# Reading an Antibody Interface on SsgB, Mutation by Mutation

The surface in question belonged to SsgB, a sporulation-specific cell division protein from the Streptomycetaceae. It was built mostly from strands, with loops at its edges, and it mixed greasy patches with charged ones. The binder was an antibody Fv, a heavy and a light variable domain. Everything below was computed: the structures are models, and the verdicts come from predicted interface quality, not from affinities measured at the bench. Whether any of these designs really binds is unknown.

Target sequence: MPGRHPMHDQGPAGGADSTALPLEAQLFVGEGQFIDLPVRFAYRREAPFAVLLEFPGPNEGAGAWEFSRDLLWEGLHEPAGLGDVRIWPPCHCRGRRQLRIMLVGNEGTALLDLPAKPLRDWLRDRSFALVPRGTESGLIDWDAELGRLVGDR

Starting design: VH: QVQLVQSGPEVKKPGASVKVSCKASGYTFTDYTISWVRQAPGQGLEWLGWINPNSGETNYAQKFQGRVTMTTDTSTSTASMELRSLRSDDTAVYYCARQQQVIIGEDLPTDNGPLDPWGQGTLVTVSS VL: DIQMTQSPVSLSASVGDRVTITCRASQSVDIFVNWYQQKPGRAPKLLIYYNSNLQTGGPSRFSGRGSETEFSLTISSLQPEDFATYYCQQVYSSPTTFGQGTKLEIK

Predicted structure:
Amino acid sequence: MPGRHPMHDQGPAGGADSTALPLEAQLFVGEGQFIDLPVRFAYRREAPFAVLLEFPGPNEGAGAWEFSRDLLWEGLHEPAGLGDVRIWPPCHCRGRRQLRIMLVGNEGTALLDLPAKPLRDWLRDRSFALVPRGTESGLIDWDAELGRLVGDR
Amino acid sequence: QVQLVQSGPEVKKPGASVKVSCKASGYTFTDYTISWVRQAPGQGLEWLGWINPNSGETNYAQKFQGRVTMTTDTSTSTASMELRSLRSDDTAVYYCARQQQVIIGEDLPTDNGPLDPWGQGTLVTVSS
Amino acid sequence: DIQMTQSPVSLSASVGDRVTITCRASQSVDIFVNWYQQKPGRAPKLLIYYNSNLQTGGPSRFSGRGSETEFSLTISSLQPEDFATYYCQQVYSSPTTFGQGTKLEIK
């Protein structure tokens, strides 16, 4: 579920119920220039299908972008995504080791280059360790959810 | 629906000036840069410059620097382009187009996006 | 300034044909090339942005490929409404520049 999601930046990095990775991205700003932009990826057990991409510091007003963890993992290996979040793996034809993410909002786009190896390692070693791929639905309390949907009768 | 509607055709003599207007609707006018592009009869596309309606900042192609002025009126959602000291080779269709912006980094140059949509074009004919 | 050179300048094709138009930049522009379609008497229309991204609502038979200095637009199965002039544009650095156009005509 791609899109902008406003969220407080309060999650602890590497906690028991969550993990985060600060990275330096490069944002294309025209005139043949990329500038350094701090970003933070976060993953929480309470939202096991999703990752958050956050913009700490002076760009905090850009909010958080919530999208599929599987989409991010897939995008590290082949082009993935549609609509608001699109991801391309590093391109051997350019010799770059950066993942490229395009964010599409109502008013325009942002194009970010990110170090692929730290992000891949974080997913594999931290996020998938916290909640293994394919086990995400097991964290949902279906009895409580079904009781809530049926109501307090 | 997003629309850009331009003023009507103009016929001018060499040495005169022309002002073409472009009225925007269907979106927040100040959120997007407006570019101006021209096309001489039977020829390709040539960029003249852009204006940011939010800041008033402009960037003109070097070929037109000193001859072109771009302005906006946010109360009417209208961009205008004035080209001075007209010559016969300024005969062209002049287009305004909305330029996508980078949505992160408020103080950054953001005018590297595609042009969508375009106005219908304004024919300016310069003849003696 | 970065020059954008299209080829061919003109081509004739039949409905159903696969068509490829190329665009070469005089220096690297990464992936920052857009493609526009223009029919006679009409304004250009954005078709593909940033090399490979089809504009919302655009027909899926159009695709863009390339990087650095070599770019192409492919129409997989030409339709009657595709006969037009096509322009590439670099938005990597100012001034933005367009290719000279490729006129696609019915055979």

Residues are numbered sequentially along each chain as shown, not by an antibody scheme.

Three regions of the target matter. The first is a hydrophobic strand surface that includes Leu27, Phe28, Phe55, Ala110 and Leu111. The second is a pair of acidic loop residues, Glu31 and Glu107. The third is a basic and polar edge around Arg86 and Arg100. In the starting model, the long heavy CDR-H3 crossed the strands, while the light chain covered Phe28, Glu31 and the basic edge.

Each variant was compared with the working design, meaning the best design up to that point.

## Heavy Gln101Lys with light Ser93Lys

Heavy Gln101, in CDR-H3, shared a backbone-to-backbone hydrogen bond with target Thr109. Light Ser93, in CDR-L3, rested against target Glu31. Both became lysine. The result was a predicted gain, and the pair entered the working design. Heavy Lys101 kept the backbone bond and added a salt bridge to target Glu107, while light Lys93 still lay against Glu31. Positive side chains near two acids probably helped, though the pair cannot show which mutation mattered more. One blemish appeared: heavy Asp111 now sat close to Glu31, like charge facing like.

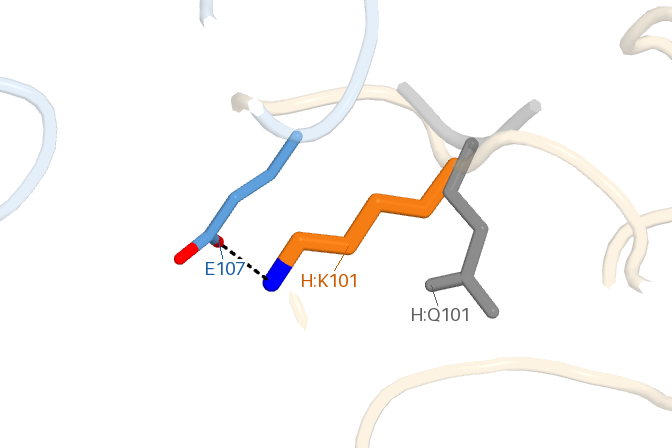
Heavy Gln101Lys near target Glu107, with the old side chain in gray, the new one in orange and the target in blue. Here and below, any dashes link polar atoms that lie close in one sampled model; some don't hold up in repeat predictions, and the text doesn't count them.

## Heavy Tyr32His with light Phe32Trp

Heavy Tyr32, in CDR-H1, touched target Glu107 and hydrogen-bonded to its backbone. Light Phe32, in CDR-L1, sat against target Phe28, Phe34 and Leu111. This variant changed both aromatic residues, and it brought a large predicted loss, so the working design stood. The model could not settle on a trustworthy arrangement, which leaves no new contacts to interpret. Nor can the blame be divided between the two mutations.

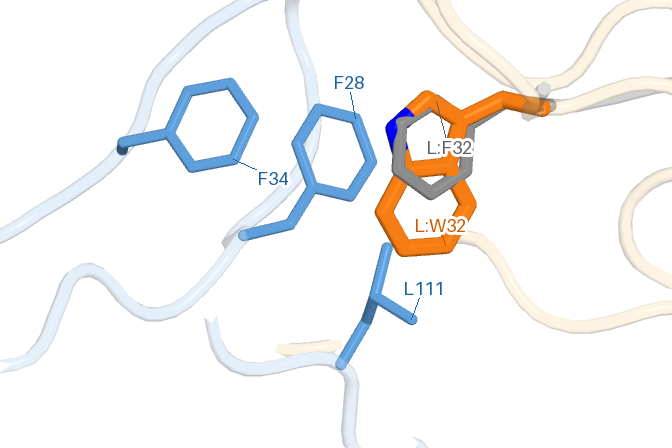
Light Phe32Trp with target Phe28, Phe34 and Leu111.

## Heavy Asp111His with light Tyr92Gln

Heavy Asp111, in CDR-H3, was the residue crowding target Glu31 with a matching charge. Light Tyr92, in CDR-L3, lay on target Phe28 and Gly32 and made backbone hydrogen bonds with Glu31 and Gly32. With both replaced, the model showed a large predicted loss, and neither mutation was kept. Heavy His111 did find target Val29 and Gly30, but light Gln92 retained only the backbone bond with Gly32. Heavy Asn112 also let go of Phe28 and Gly30. Losing the aromatic ring beside Phe28 is a likely contributor, although the histidine may share responsibility.

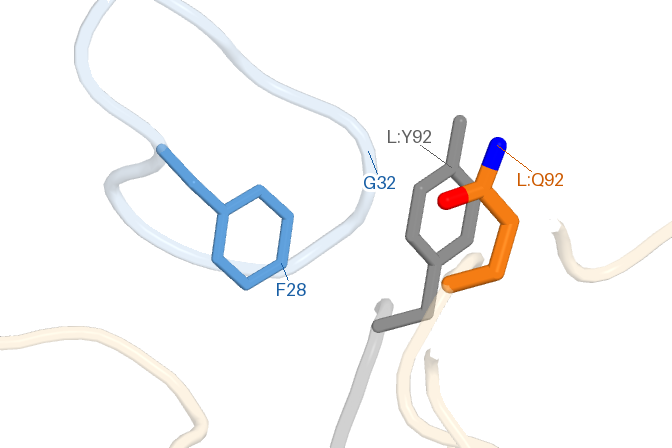
Light Tyr92Gln with target Phe28 and Gly32.

## Heavy Val102Gln

Heavy Val102, in the middle of CDR-H3, made a simple hydrophobic contact with target Leu27. Glutamine replaced it, alone. This was a predicted gain, and heavy Gln102 joined the working design. The new side chain still touched Leu27, reached Ala110 as well, and hydrogen-bonded to the backbone of target Phe28. Valine's side chain cannot form such a bond, which probably accounts for the improvement.

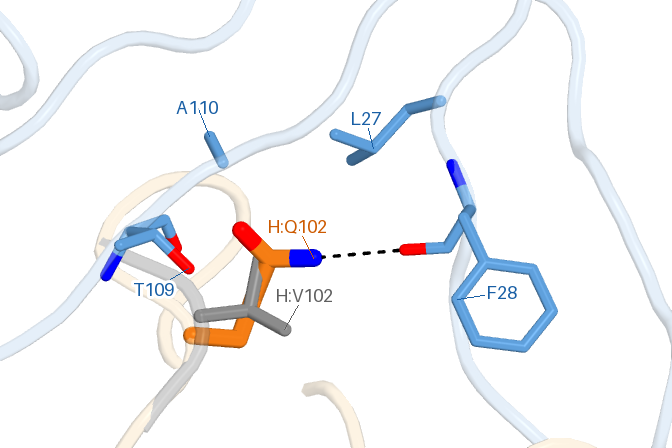
Heavy Val102Gln with target Leu27, Phe28, Thr109 and Ala110.

## Heavy Lys101Leu with heavy Ile104Asn

Heavy Lys101 held its salt bridge with target Glu107. Heavy Ile104, also in CDR-H3, was buried among target Leu27, Phe55, Asn59, Ala62 and Ala110. The variant exchanged the charged residue for a greasy one and the greasy residue for a polar one. A large predicted loss followed, and the working design was unchanged. Heavy Leu101 kept only its backbone bond with Thr109, and heavy Asn104 made just faint contact with Leu27 and Asn59. Each new side chain seems mismatched to its surroundings, but their shares of the loss cannot be separated.

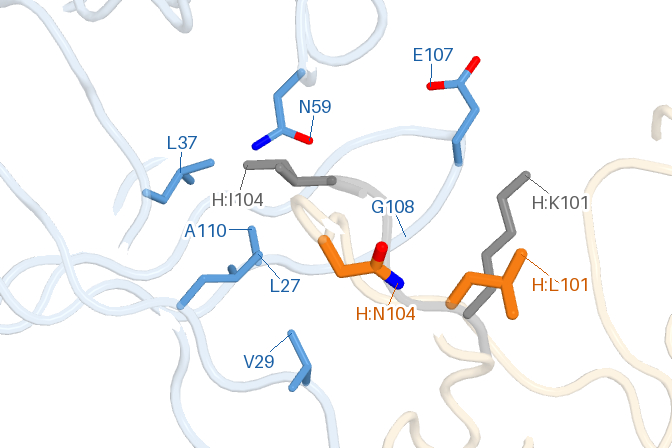
Heavy Lys101Leu and Ile104Asn with target Leu27, Val29, Leu37, Asn59, Glu107, Gly108 and Ala110.

## Heavy Leu108Phe with light Tyr92Leu

Heavy Leu108, in CDR-H3, touched target Val29. Light Tyr92 covered Phe28 and Gly32, and its side chain also hydrogen-bonded to the backbone of Gly32. The two were changed to phenylalanine and leucine, for a predicted loss; the working design carried on without them. Heavy Phe108 gained target Ile35, and light Leu92 preserved both the hydrophobic contact and the backbone bonds. What leucine could not supply was the side-chain hydrogen bond to Gly32, a plausible part of the cost.

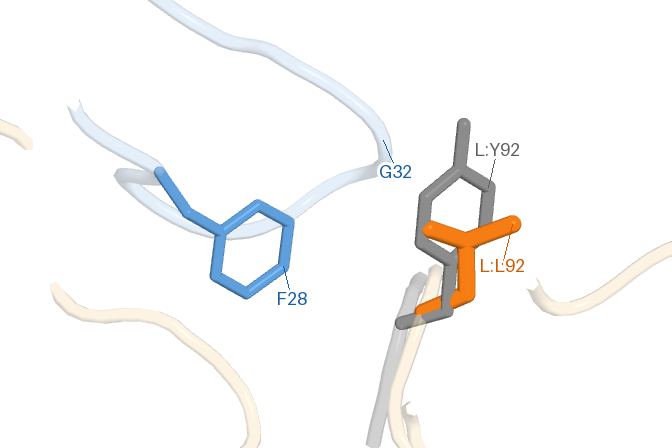
Light Tyr92Leu with target Phe28 and Gly32.

## Heavy Gln102Glu with heavy Ile104Val

Heavy Gln102 offered its hydrogen bond to the backbone of target Phe28, and heavy Ile104 filled the pocket around Phe55 and Ala110. Glutamate and valine took their places. The model returned a predicted loss, so both mutations were dropped. Heavy Glu102 stayed against Leu27 and Ala110 but no longer bonded to Phe28; heavy Val104 gave up only Asn59. The missing hydrogen bond is the more visible deficit, though this pair alone cannot prove it decisive.

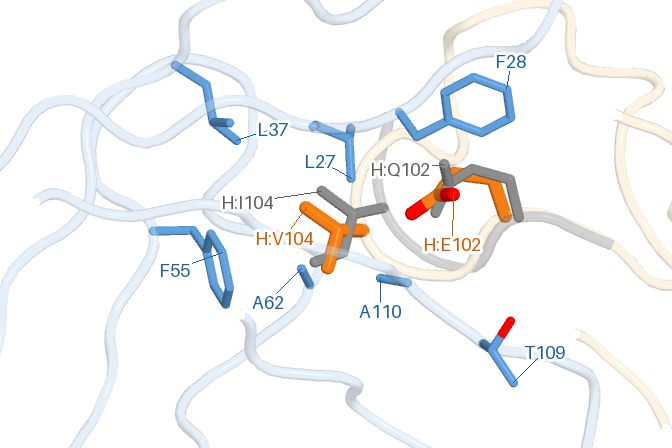
Heavy Gln102Glu and Ile104Val with target Leu27, Phe28, Leu37, Phe55, Ala62, Thr109 and Ala110.

## Light Tyr92Pro

Here light Tyr92 was tested by itself, with all its contacts to target Phe28, Glu31 and Gly32 at stake. Proline in its place gave a large predicted loss, and the tyrosine remained. Only one backbone hydrogen bond, with Gly32, survived. Proline has neither the aromatic ring nor the hydroxyl of tyrosine, which fits the loss of contact with Phe28 and of the side-chain bond to Gly32.

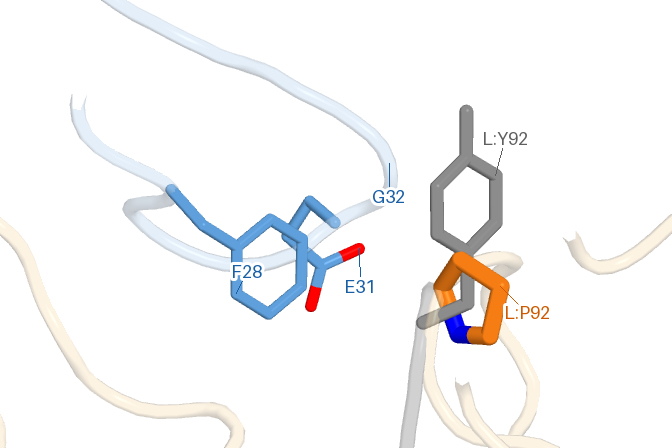
Light Tyr92Pro with target Phe28, Glu31 and Gly32.

## Heavy Asp111Asn

Heavy Asp111 still placed its negative charge close to target Glu31. Asparagine removes that charge at nearly the same size. The prediction was essentially level, and the working design kept its aspartate. Heavy Asn111 made only light contact with target Val29, Gly30 and Glu31, while light Ser94 gained a hydrogen bond to Glu31. Relieving the like-charge contact was apparently not enough by itself to matter.

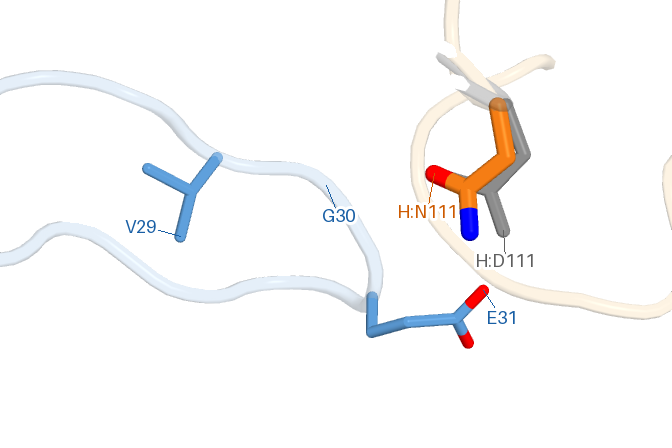
Heavy Asp111Asn with target Val29, Gly30 and Glu31.

## Heavy Ile103His

Heavy Ile103, in CDR-H3, lay across target Trp65, Leu103, Gly108, Thr109 and Ala110, and shared a backbone bond with Thr109. Histidine replaced it, at the price of a predicted loss, and was not adopted. The backbone bond held, but the side chain's packing vanished. Nearby, heavy Lys101 lost its salt bridge with Glu107, and heavy Gln102 lost its bond to Phe28. A more polar ring probably suited this largely hydrophobic patch less well than isoleucine.

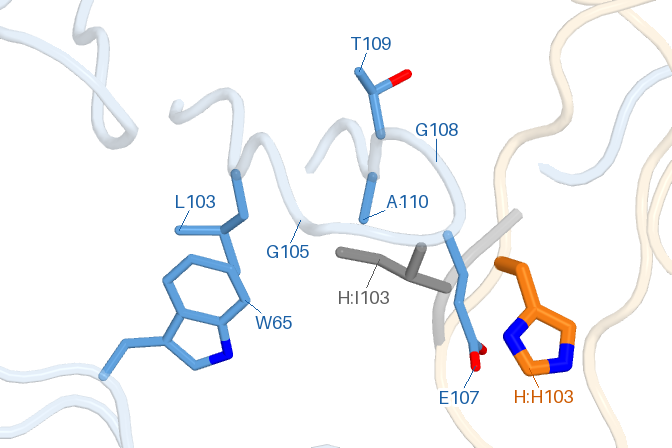
Heavy Ile103His with target Trp65, Leu103, Gly105, Glu107, Gly108, Thr109 and Ala110.

## Heavy Ile104Val with light Lys93Ile

Heavy Ile104 again occupied its hydrophobic pocket, and light Lys93 lay against target Glu31. Both were swapped for other branched aliphatic residues. The model saw no meaningful difference, and the working design stayed put. Heavy Val104 kept Leu27, Phe55 and Ala110 while losing Asn59 and Ala62; light Ile93 still touched Glu31. Valine, slightly smaller but equally greasy, seems to have been an acceptable filling here.

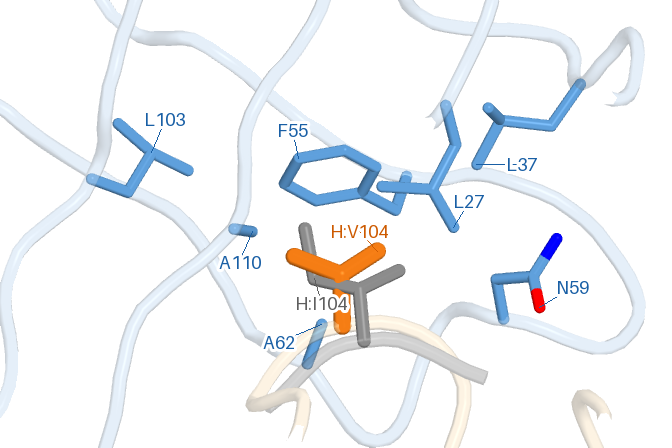
Heavy Ile104Val with target Leu27, Leu37, Phe55, Asn59, Ala62, Leu103 and Ala110.

## Light Phe32Trp with light Lys93Leu

Light Phe32 sat on target Phe28 and Leu111, with light Lys93 beside Glu31. Tryptophan and leucine were introduced together, and a large predicted loss resulted; neither was retained. Oddly, both new side chains touched the same target residues as before. Elsewhere, heavy Ile104 lost Leu27 and light Tyr92 lost its side-chain bond to Gly32. These shifts hardly explain so large a drop. Tryptophan's extra bulk may have been hard to accommodate, but that remains a guess.

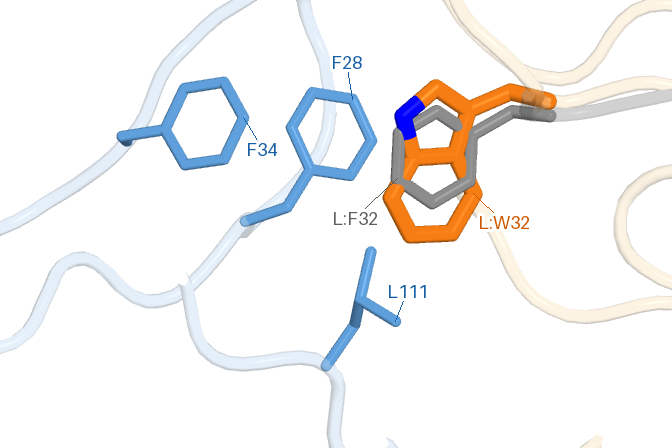
Light Phe32Trp with target Phe28, Phe34 and Leu111.

## Heavy Ile104Asp with light Tyr50Lys

This variant put a negative charge where heavy Ile104 met its greasy pocket, and a positive one at light Tyr50, a CDR-L2 residue that only grazed target Met102 and Thr109. It suffered a large predicted loss and was set aside. The binder adopted a different pose, in which heavy Asp104 lightly met target Arg97 and light Lys50 had no lasting contact. A charge is a poor match for a hydrophobic pocket, which may be why the original arrangement was abandoned.

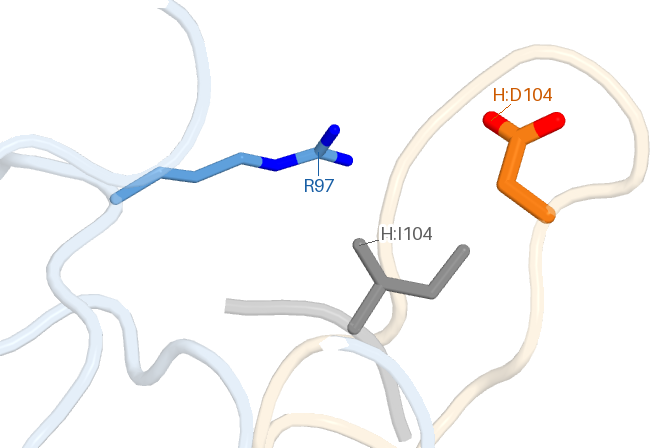
Heavy Ile104Asp near target Arg97, with the old binder laid onto the new pose.

## Heavy Ile104Tyr with light Lys93Arg

Heavy Ile104 was next replaced by a large aromatic residue, while light Lys93, beside target Glu31, became the other long basic residue. The prediction barely moved, so the working design did not change. Heavy Tyr104 lay against Phe55, Ala62 and Ala110 and hydrogen-bonded to target Trp65; light Arg93 bonded to the backbone of Glu31. Against that, heavy Gln102 lost its contacts with Leu27 and Ala110. Gains and losses may simply have offset each other.

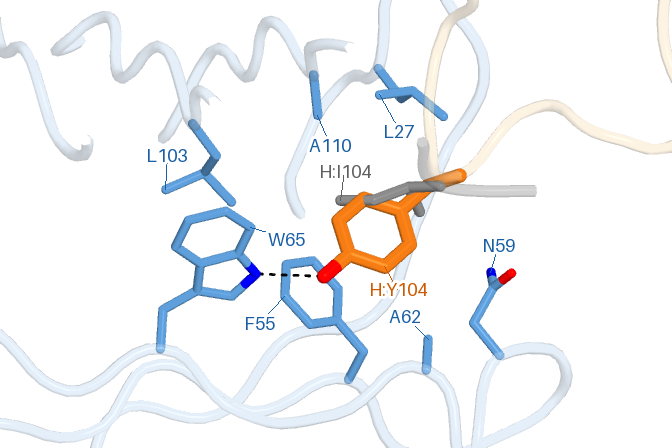
Heavy Ile104Tyr with target Leu27, Phe55, Asn59, Ala62, Trp65, Leu103 and Ala110.

## Light Tyr49Leu with light Tyr50His

Light Tyr49, a framework residue, brushed target Arg86, Met102, Val104 and Thr109; neighboring light Tyr50 brushed Met102 and Thr109. Changing both produced a predicted loss, and the tyrosines stayed. Light Leu49 kept only a weak touch on Thr109, although light His50 settled on Met102 and light Glu68 gained a salt bridge with target Arg94. The smaller, non-aromatic leucine probably covered less of this edge, but the two mutations were not separated.

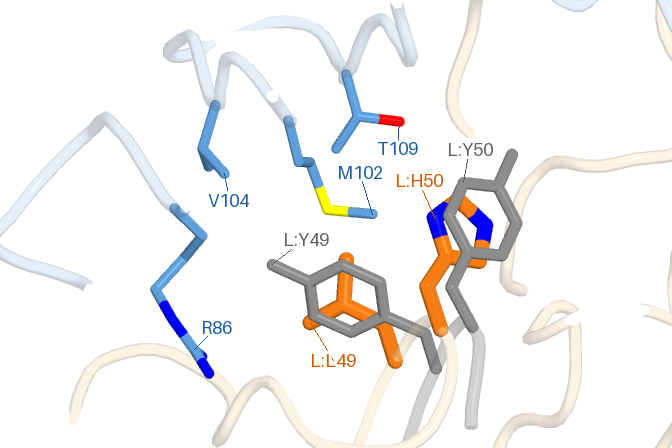
Light Tyr49Leu and Tyr50His with target Arg86, Met102, Val104 and Thr109.

## Heavy Tyr32His with heavy Asp111Gly

Heavy Tyr32 rested against target Glu107, and heavy Asp111 still faced Glu31. Histidine and glycine replaced them. This was a predicted gain, and both mutations were carried forward. Heavy His32 hydrogen-bonded to Glu107, heavy Arg98 formed a salt bridge with the same acid, and light Ser94 bonded to Glu31. Heavy Gly111 had no steady contact, and heavy Lys101 gave up its salt bridge. Better polar partners for Glu107 and one less negative charge near Glu31 may both have helped; the pair does not say which counted more.

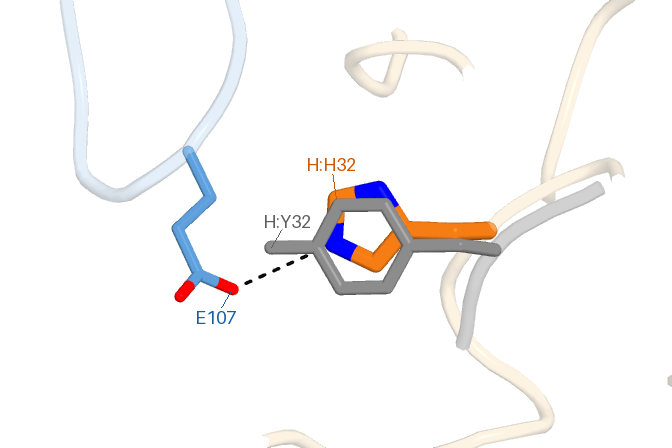
Heavy Tyr32His near target Glu107.

## The final design

This last working design was the best overall, a large predicted gain over the start. It carried heavy Tyr32His, Gln101Lys, Val102Gln and Asp111Gly, plus light Ser93Lys.

Final design: VH: QVQLVQSGPEVKKPGASVKVSCKASGYTFTDHTISWVRQAPGQGLEWLGWINPNSGETNYAQKFQGRVTMTTDTSTSTASMELRSLRSDDTAVYYCARQQKQIIGEDLPTGNGPLDPWGQGTLVTVSS VL: DIQMTQSPVSLSASVGDRVTITCRASQSVDIFVNWYQQKPGRAPKLLIYYNSNLQTGGPSRFSGRGSETEFSLTISSLQPEDFATYYCQQVYKSPTTFGQGTKLEIK

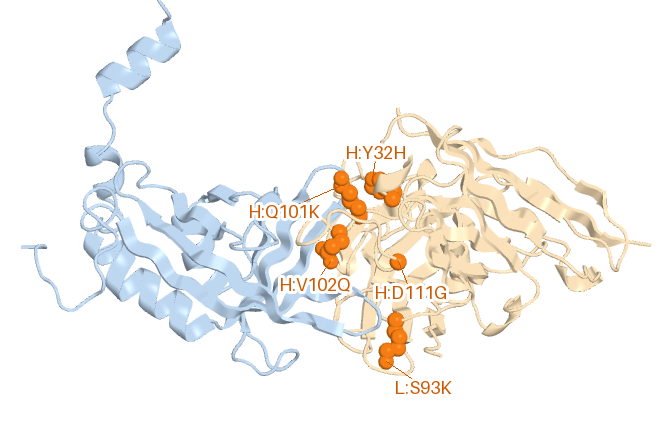
The whole final complex, with the target in pale blue, the binder in pale orange and the side chains that differ from the start as orange spheres.

## What this target wants from a binder

The predictions favored a greasy center in CDR-H3. Heavy Ile103 did better than histidine. At heavy 104, isoleucine, valine and tyrosine all looked workable, while asparagine and aspartate appeared only in variants with large losses, each alongside a second mutation. Between the strand contacts, heavy Gln102 earned its place alone by hydrogen-bonding to the Phe28 backbone; glutamate lost that bond in a poorer pair.

Light Tyr92 deserved protection. Proline alone was costly, and glutamine and leucine also fell short in pairs. Light Phe32 was best left as it was, since tryptophan featured in two large losses, though never alone.

Around target Glu107, the predictions favored basic or hydrogen-bonding side chains, supplied finally by heavy His32 and Arg98. Near Glu31, light Lys93 served well, but arginine and isoleucine came out level in pairs, so its charge was not clearly essential. A negative charge at heavy 111 was dispensable: asparagine was neutral, and glycine arrived within a gain. The light Tyr49 and Tyr50 pair was also safer kept.

The predictions therefore advise keeping the center hydrophobic, answering the acids with polar or positive groups, and avoiding charges in the pocket at heavy 104.